Mutating a minibinder against a YbjN domain-containing protein

The target, from Aurantiacibacter marinus, has this sequence: MGMLALAAPFAANTAFAQTRSPDTIDPAEMLSALDAGSVDAALAVVTVNAVAQMDEAGNQFMTATVGNGLTFEIHFASCEQELSQACKAMYLIARWDAVSPDAQEQMEALANNFQMERPIVSTGFLPDGKPYLLRFVIADYGIQQGNVLSEFSNFIQNATDFHNLIGTEVPLNAAE

The 79-residue binder starts as: MFNYTPKNFVAIVIISIKEKSLEEVKEEIEEIGSKSDNELLKEIAKKFLDIIEKEASNDPKSVKEYLEYIALRILYLLQ

Computed backbone of the complex, before any changes:
């Protein structure tokens, strides 16, 4: 399907690598649950691309790309419906290429210091040596759209800062 | 092998639940727990293993979902 709409009806919109205005959401709107449908409006404000995907078990998650090229995933948890629908929590994950064994000790020190300075995120290393950044968001009794936007914005800033910190010492996250 | 803190260990379990089979997650918890000298980490690992053992008659997806629920709450308390 060649989308002439990608090229024609919005010359400014064909710069679709841009974010949507914050004015497109009502920050006071209460979301009763989290899933790909409920978070996509806030995600569109802070990312240039977000795609819903399915894992092998049929659970939905999202992969999002920030304007600076950084990618992260959104996963849903504590769900009232199958396939990651009507969930009471979500968590955000970014991953980078594995550190070399030679860089391991230095990178442990960097990650420990980062977590001490940024306690709202969890960071460290997976067993295969890949650094990660993770943020858990609870919405047991709902969450306002403005708070969802803030959670995404804060995560993106922390992930960008972590990316820059490790970029001089380890292979960078290749947006996959 | 990295020296995992309790917070990092719990995050590893959460991520592994999405990527690995329940048996692989269990083996990872056992390995990290047995090699650690951190008492809180070892206590958390024991709690995770107790959950997996007590729920062993349930299907693996249900066990992973309950483990995920508990792990996310522990991560929240560790922040």
């Amino acid at each position: 399907m060649g989308m002439l709409a990608l090229a024609a009806p919005f010359a400014a919109n064909t710069a679709f690598a841009q974010t949507r205005s914050p004015d497109t959401i009502d920050p006071a709107e209460m979301l009763s649950a989290l899933d790909a449908g409920s978070v996509d409006a806030a995600l569109a404000v802070v990312t240039v691309n977000a795609v819903a995907q399915m894992d092998e078990a049929g659970n939905q998650f999202m992969t999002a790309t920030v304007g600076n090229g950084l990618t992260f995933e959104i996963h849903f948890a504590s769900c009232e419906q199958e396939l990651s629908q009507a969930c009471k929590a979500m968590y955000l994950i970014a991953r980078w290429d594995a550190v070399s064994p030679d860089a391991q000790e230095q990178m442990e020190a960097l990650a420990n210091n980062f977590q001490m300075e940024r306690p709202i995120v969890s960071t460290g290393f997976l067993p295969d040596g890949k650094p990660y950044l993770l943020r858990f968001v609870i919405a047991d009794y709902g969450i306002q759209q403005g708070n969802v936007l803030s959670e995404f914005s804060n995560f993106i800033q922390n992930a960008t800062d972590f990316h820059n910190l490790i970029g001089t010492e380890v292979p960078l996250n290749a947006a996959e | 092998m990295f020296n995992y803190t309790p917070k990092n260990f719990v995050a590893i379990v959460i991520i592994s639940i999405k990527e690995k089979s329940l048996e692989e997650v269990k083996e990872e918890i056992e390995e990290i727990g047995s090699k650690s000298d951190n008492e809180l980490l070892k206590e958390i690992a024991k709690k995770f293993l107790d959950i997996i053992e007590k729920e062993a008659s349930n299907d693996p997806k249900s066990v992973k979902e309950y483990l995920e629920y508990i792990a996310l709450r522990i991560l929240y308390l560790l922040q």

The site spans target strands bearing Y91, I93, R95, S122, Y132, L134 and F136, nearby loops, and helical residues such as Q104 and E108. The binder meets it mainly with helices 1 and 4 and its N-terminal loop. All structures and effects here are unverified predictions, computed rather than measured. Each mutant is made from and compared with the template, the best binder so far.

Binder K61, in helix 4, grazes target A57 and N59. Does K61→W leave affinity intact? No, predicted affinity drops. The tryptophan finds no lasting partner, and binder L72 loses contact with target Y91. The bulky ring may disturb how the helix sits.

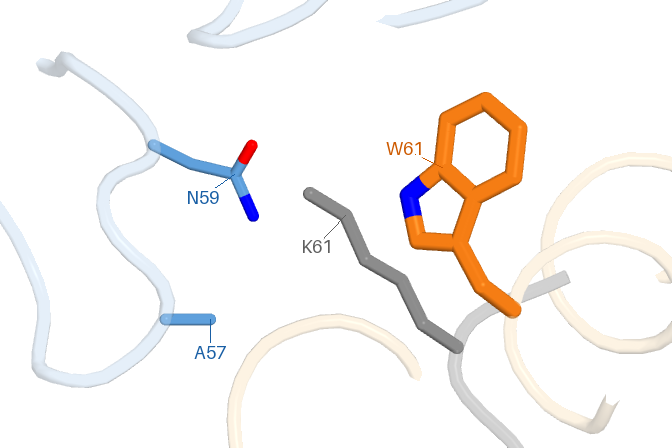
K61→W near target A57 and N59, with the old side chain gray, the new one orange and target residues blue. Each close-up shows one of several predicted models, with close polar atoms joined by dashes; the discussion ignores those that don't recur across predictions.

Binder I12, in helix 1, rests against target L126 and P127. Predict the direction in which I12→S shifts affinity. Downward; affinity likely falls. Serine hardly reaches either residue, and is probably too small and polar for this hydrophobic patch.

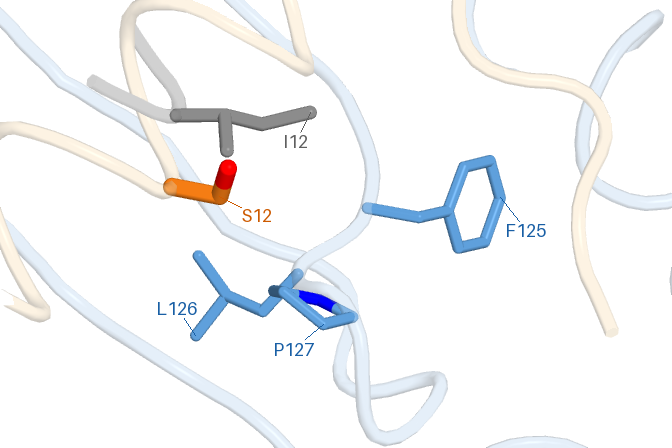
I12→S beside target F125, L126 and P127.

Binder F2, in the N-terminal loop, lies against target Q104, E108, F125 and G129. What would you expect from F2→G? Expect roughly unchanged binding. Glycine gives up those contacts, but binder N8 gains a hydrogen bond to the target's T123 backbone, while binder I14 and E68 settle against target L134 and Y91. These gains may offset the missing ring.

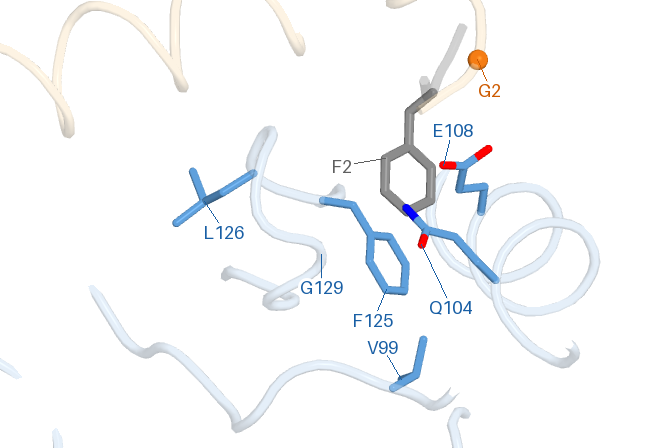
F2→G near target Q104, E108, F125 and G129.

The next mutant pairs F2→K, at that same patch, with R73→F in helix 4, where the arginine forms a salt bridge with target D140. Does affinity survive? Yes, it is predicted to stay about level. K2 only brushes target Q104 and E108, F73 has no stable partner, and binder K18 leaves target Y91. Neither the original ring nor this salt bridge seems essential.

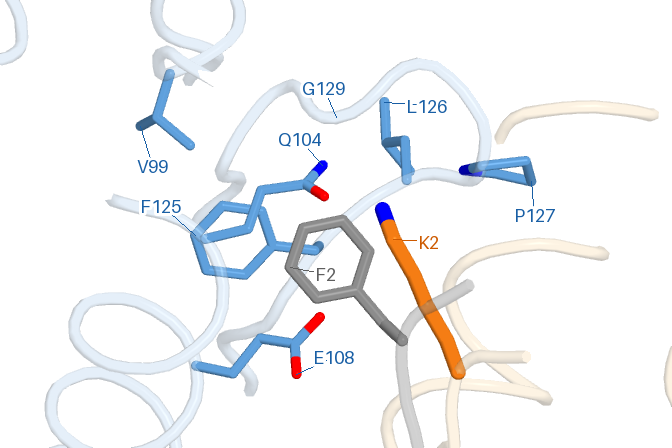
F2→K near target Q104, E108 and F125.

Binder I15, in helix 1, nestles against target I93, L126 and L134, while binder E28, in helix 2, skims target P127. Which way do I15→N and E28→D together shift affinity? Sharply downward, in the prediction. The mutant cannot be placed reliably on the target. A polar amide among hydrophobic side chains is a plausible cause, but the two mutations are not separated.

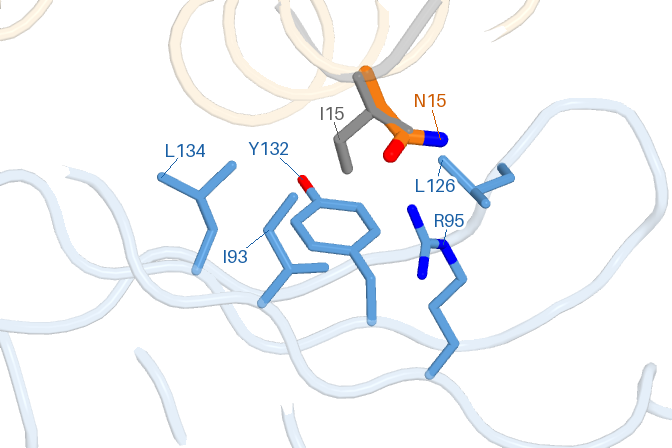
I15→N, laid onto the earlier design's pose, amid target I93, L126 and L134.

Binder L75, in helix 4, lightly contacts target S122 and L134. What would you expect from L75→Y? Expect weaker binding. Tyrosine hydrogen-bonds to target S122 and meets F136, as binder I14 now does too. However, binder K7 loses target S122, and binder F2 loses target Q104 and G129. Accommodating the hydroxyl may displace the binder's N-terminal end.

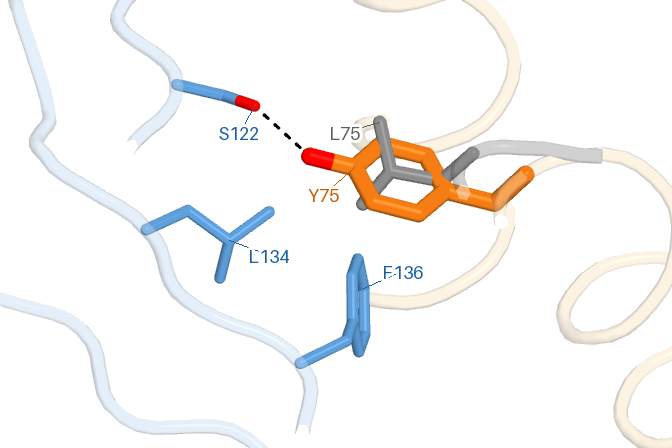
L75→Y beside target S122, L134 and F136.

Return to binder I15 and its target partners I93, L126 and L134. Does I15→L preserve affinity? No, modelled affinity falls. Leucine keeps target I93 and L134 but trades L126 for Y91, which binder L72 no longer contacts. Shape apparently matters here as well as hydrophobicity.

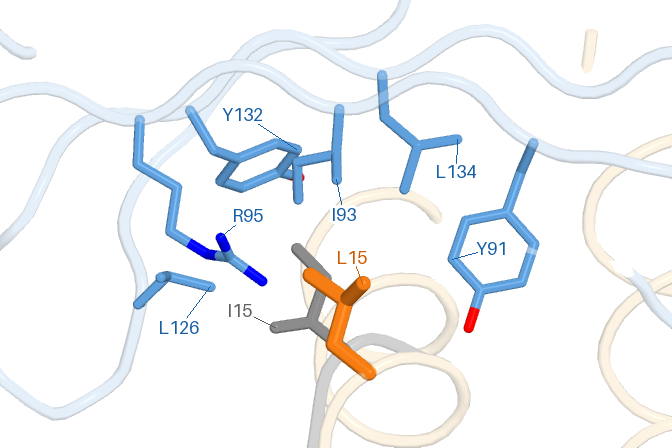
I15→L among target Y91, I93, L126 and L134.

Binder N8, in helix 1, hydrogen-bonds to target Y132, and binder L75 sits at the fringe of target S122 and L134. Predict the effect of N8→Q with L75→F. Affinity likely rises, and this mutant becomes the template. The longer glutamine hydrogen-bonds to target N112 and the T123 backbone, while F75 covers target S122, L134 and F136. Binder Y4 and K61 also gain hydrogen bonds to the target backbone at F125 and A57, respectively. Both new side chains look well suited, but this comparison cannot divide the credit.

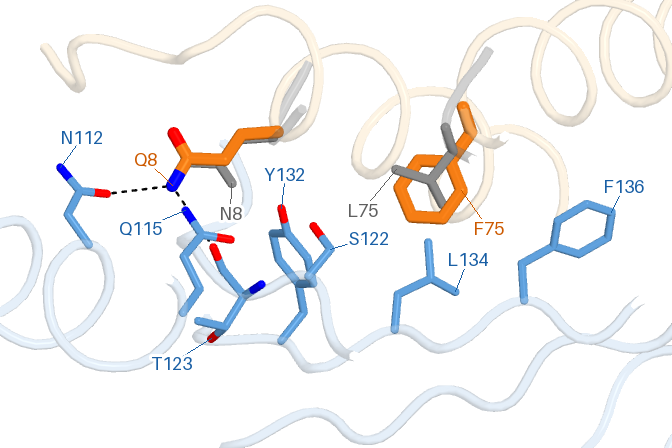
N8→Q and L75→F with target N112, S122, T123, L134 and F136.

In this template, binder I12 leans on target P127 alone. What would you expect from I12→V? Expect stronger binding; the mutation is carried forward. Valine contacts both target L126 and P127. It probably fits more snugly than isoleucine while keeping the hydrophobic surface that serine lacks.

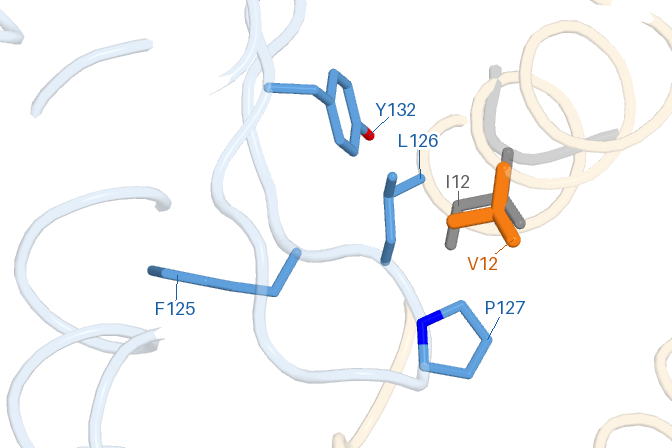
I12→V beside target L126 and P127.

Binder F2 still touches target Q104, E108, F125 and G129, and binder F75 covers target S122, L134 and F136. Do F2→E and F75→L together leave affinity intact? No, predicted affinity drops steeply. E2 hydrogen-bonds to target Q104 but brings its negative charge close to E108, and L75 keeps only target F136. Either charge repulsion or lost packing could be responsible.

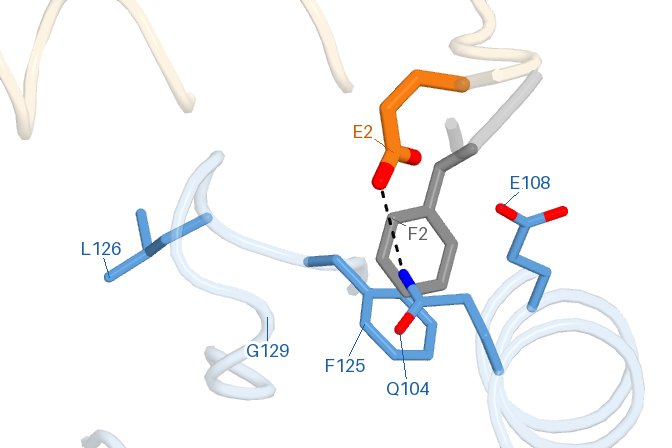
F2→E near target Q104 and E108.

Now take F75→L alone, replacing the ring that covers target S122, L134 and F136. Which way does affinity move? Neither way; it is likely about unchanged, and the template keeps F75. Leucine contacts target L134, while binder K7 gains contact with target S122 and hydrogen bonds to the P119 and V121 backbone. This points to E2 as the main liability in the previous mutant, and suggests that Q8 supplied much of the earlier gain.

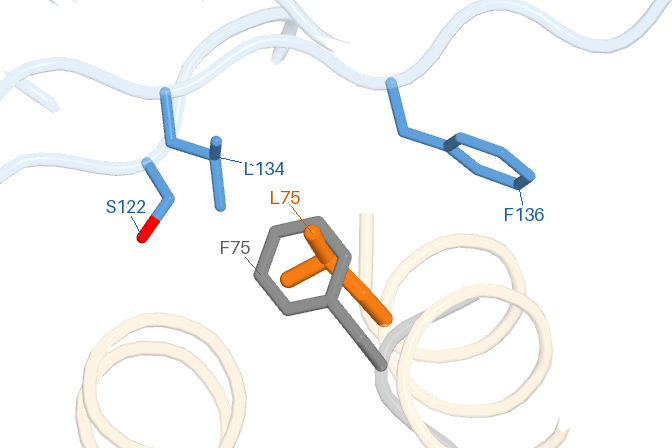
F75→L beside target S122, L134 and F136.

Binder E28 now rests against target P127. What would you expect from E28→G? Binding is expected to weaken. Glycine loses that contact, and its flexibility may also loosen helix 2.

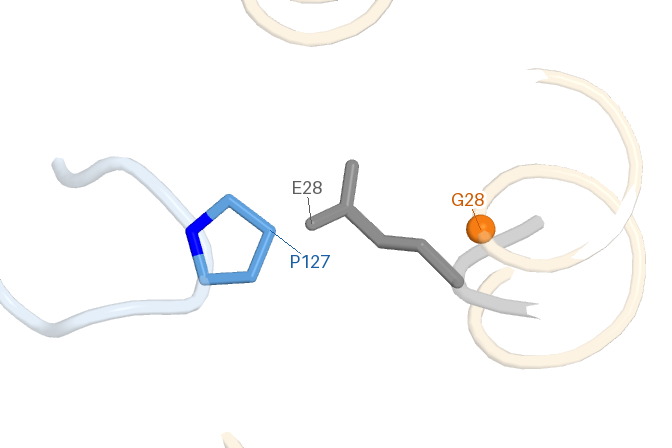
E28→G near target P127.

Binder E19, in helix 1, forms a salt bridge with target R95. Binder E68, in helix 4, lies against target Y91 and hydrogen-bonds to it. Does affinity withstand E19→L with E68→Q? No, computed affinity falls a long way. L19 has no persistent partner, and Q68 merely grazes target A77 and Y91. Two polar anchors vanish together, so their separate contributions are unknown.

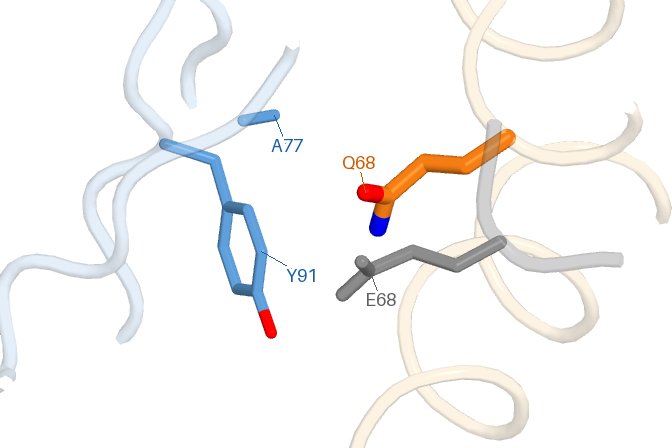
E68→Q near target A77 and Y91.

Binder Y4, in the N-terminal loop, hydrogen-bonds to the target's F125 backbone, and binder F75 spans target S122, L134 and F136. Predict the shift from Y4→D with F75→V. Downward; affinity likely drops greatly. D4 holds no contact, and V75 reaches only target F136. Binder N3 takes over the F125 bond and binder K7 engages target V121 and S122, but binder A11 and V12 lose target Y132, L126 and P127. Helix 1 seems to shift, through either mutation or both.

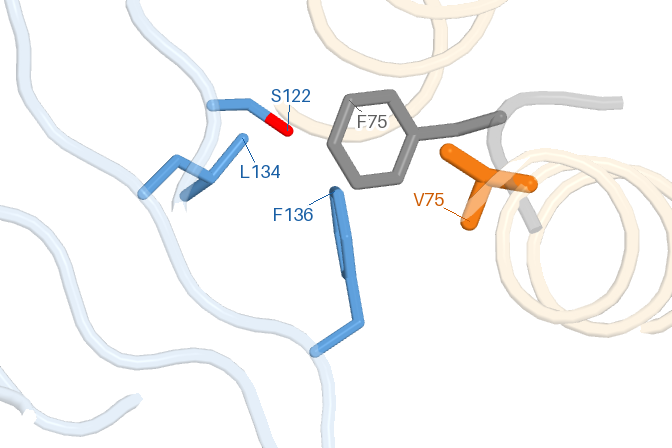
F75→V beside target S122, L134 and F136.

Binder A11, in helix 1, sits against target Y132. What would you expect from A11→S? Expect tighter binding; this mutant becomes the template. Serine keeps the Y132 contact and adds a hydrogen bond to target S122. Binder K7 also meets target S122 and bonds to the P119 and V121 backbone. The small hydroxyl probably gains a partner without crowding its neighbors.

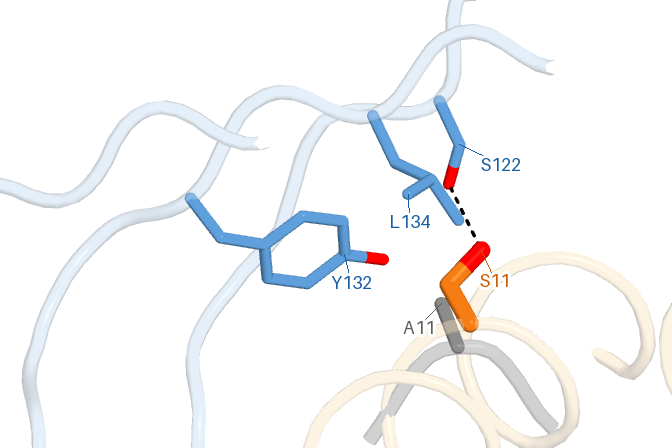
A11→S beside target S122, Y132 and L134.

The best design combines N8→Q, A11→S, I12→V and L75→F. Its interface is modelled with confidence, and it is predicted to bind far better than the starting binder. Its sequence is: MFNYTPKQFVSVVIISIKEKSLEEVKEEIEEIGSKSDNELLKEIAKKFLDIIEKEASNDPKSVKEYLEYIALRIFYLLQ

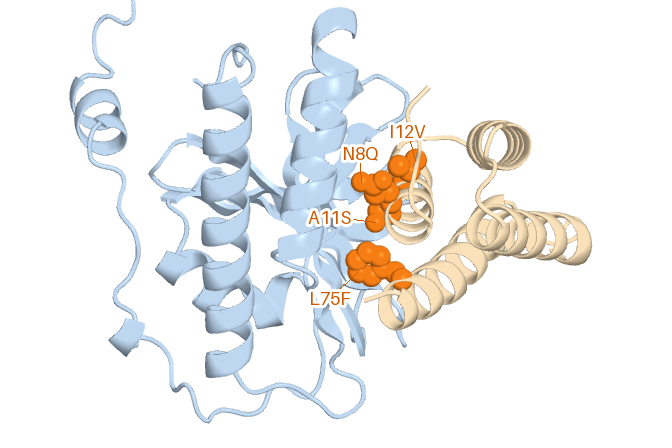
The final complex, with the target pale blue, the binder pale orange and side chains that differ from the start as orange spheres.

The predictions favor a closely fitted hydrophobic center. In binder helix 1, that means valine at 12 against target L126 and P127, and isoleucine at 15 against target I93 and L126. In helix 4, L72 and Y76 cover target F136, with phenylalanine or leucine at 75. Around this center they favor polar partners: binder Q8 for target N112 and T123, binder S11 for target S122, and binder K7 and Y4 for the target backbone. Binder E19 and E68, facing target R95 and Y91, are best retained, though they are only changed as a pair.

Binder position 2 tolerates losing its ring, but the predictions argue against an acid there, next to target E108. They also disfavor serine at binder position 12, leucine at 15, glycine at 28, tryptophan at 61 and tyrosine at 75, along with the pairs I15→N with E28→D and Y4→D with F75→V.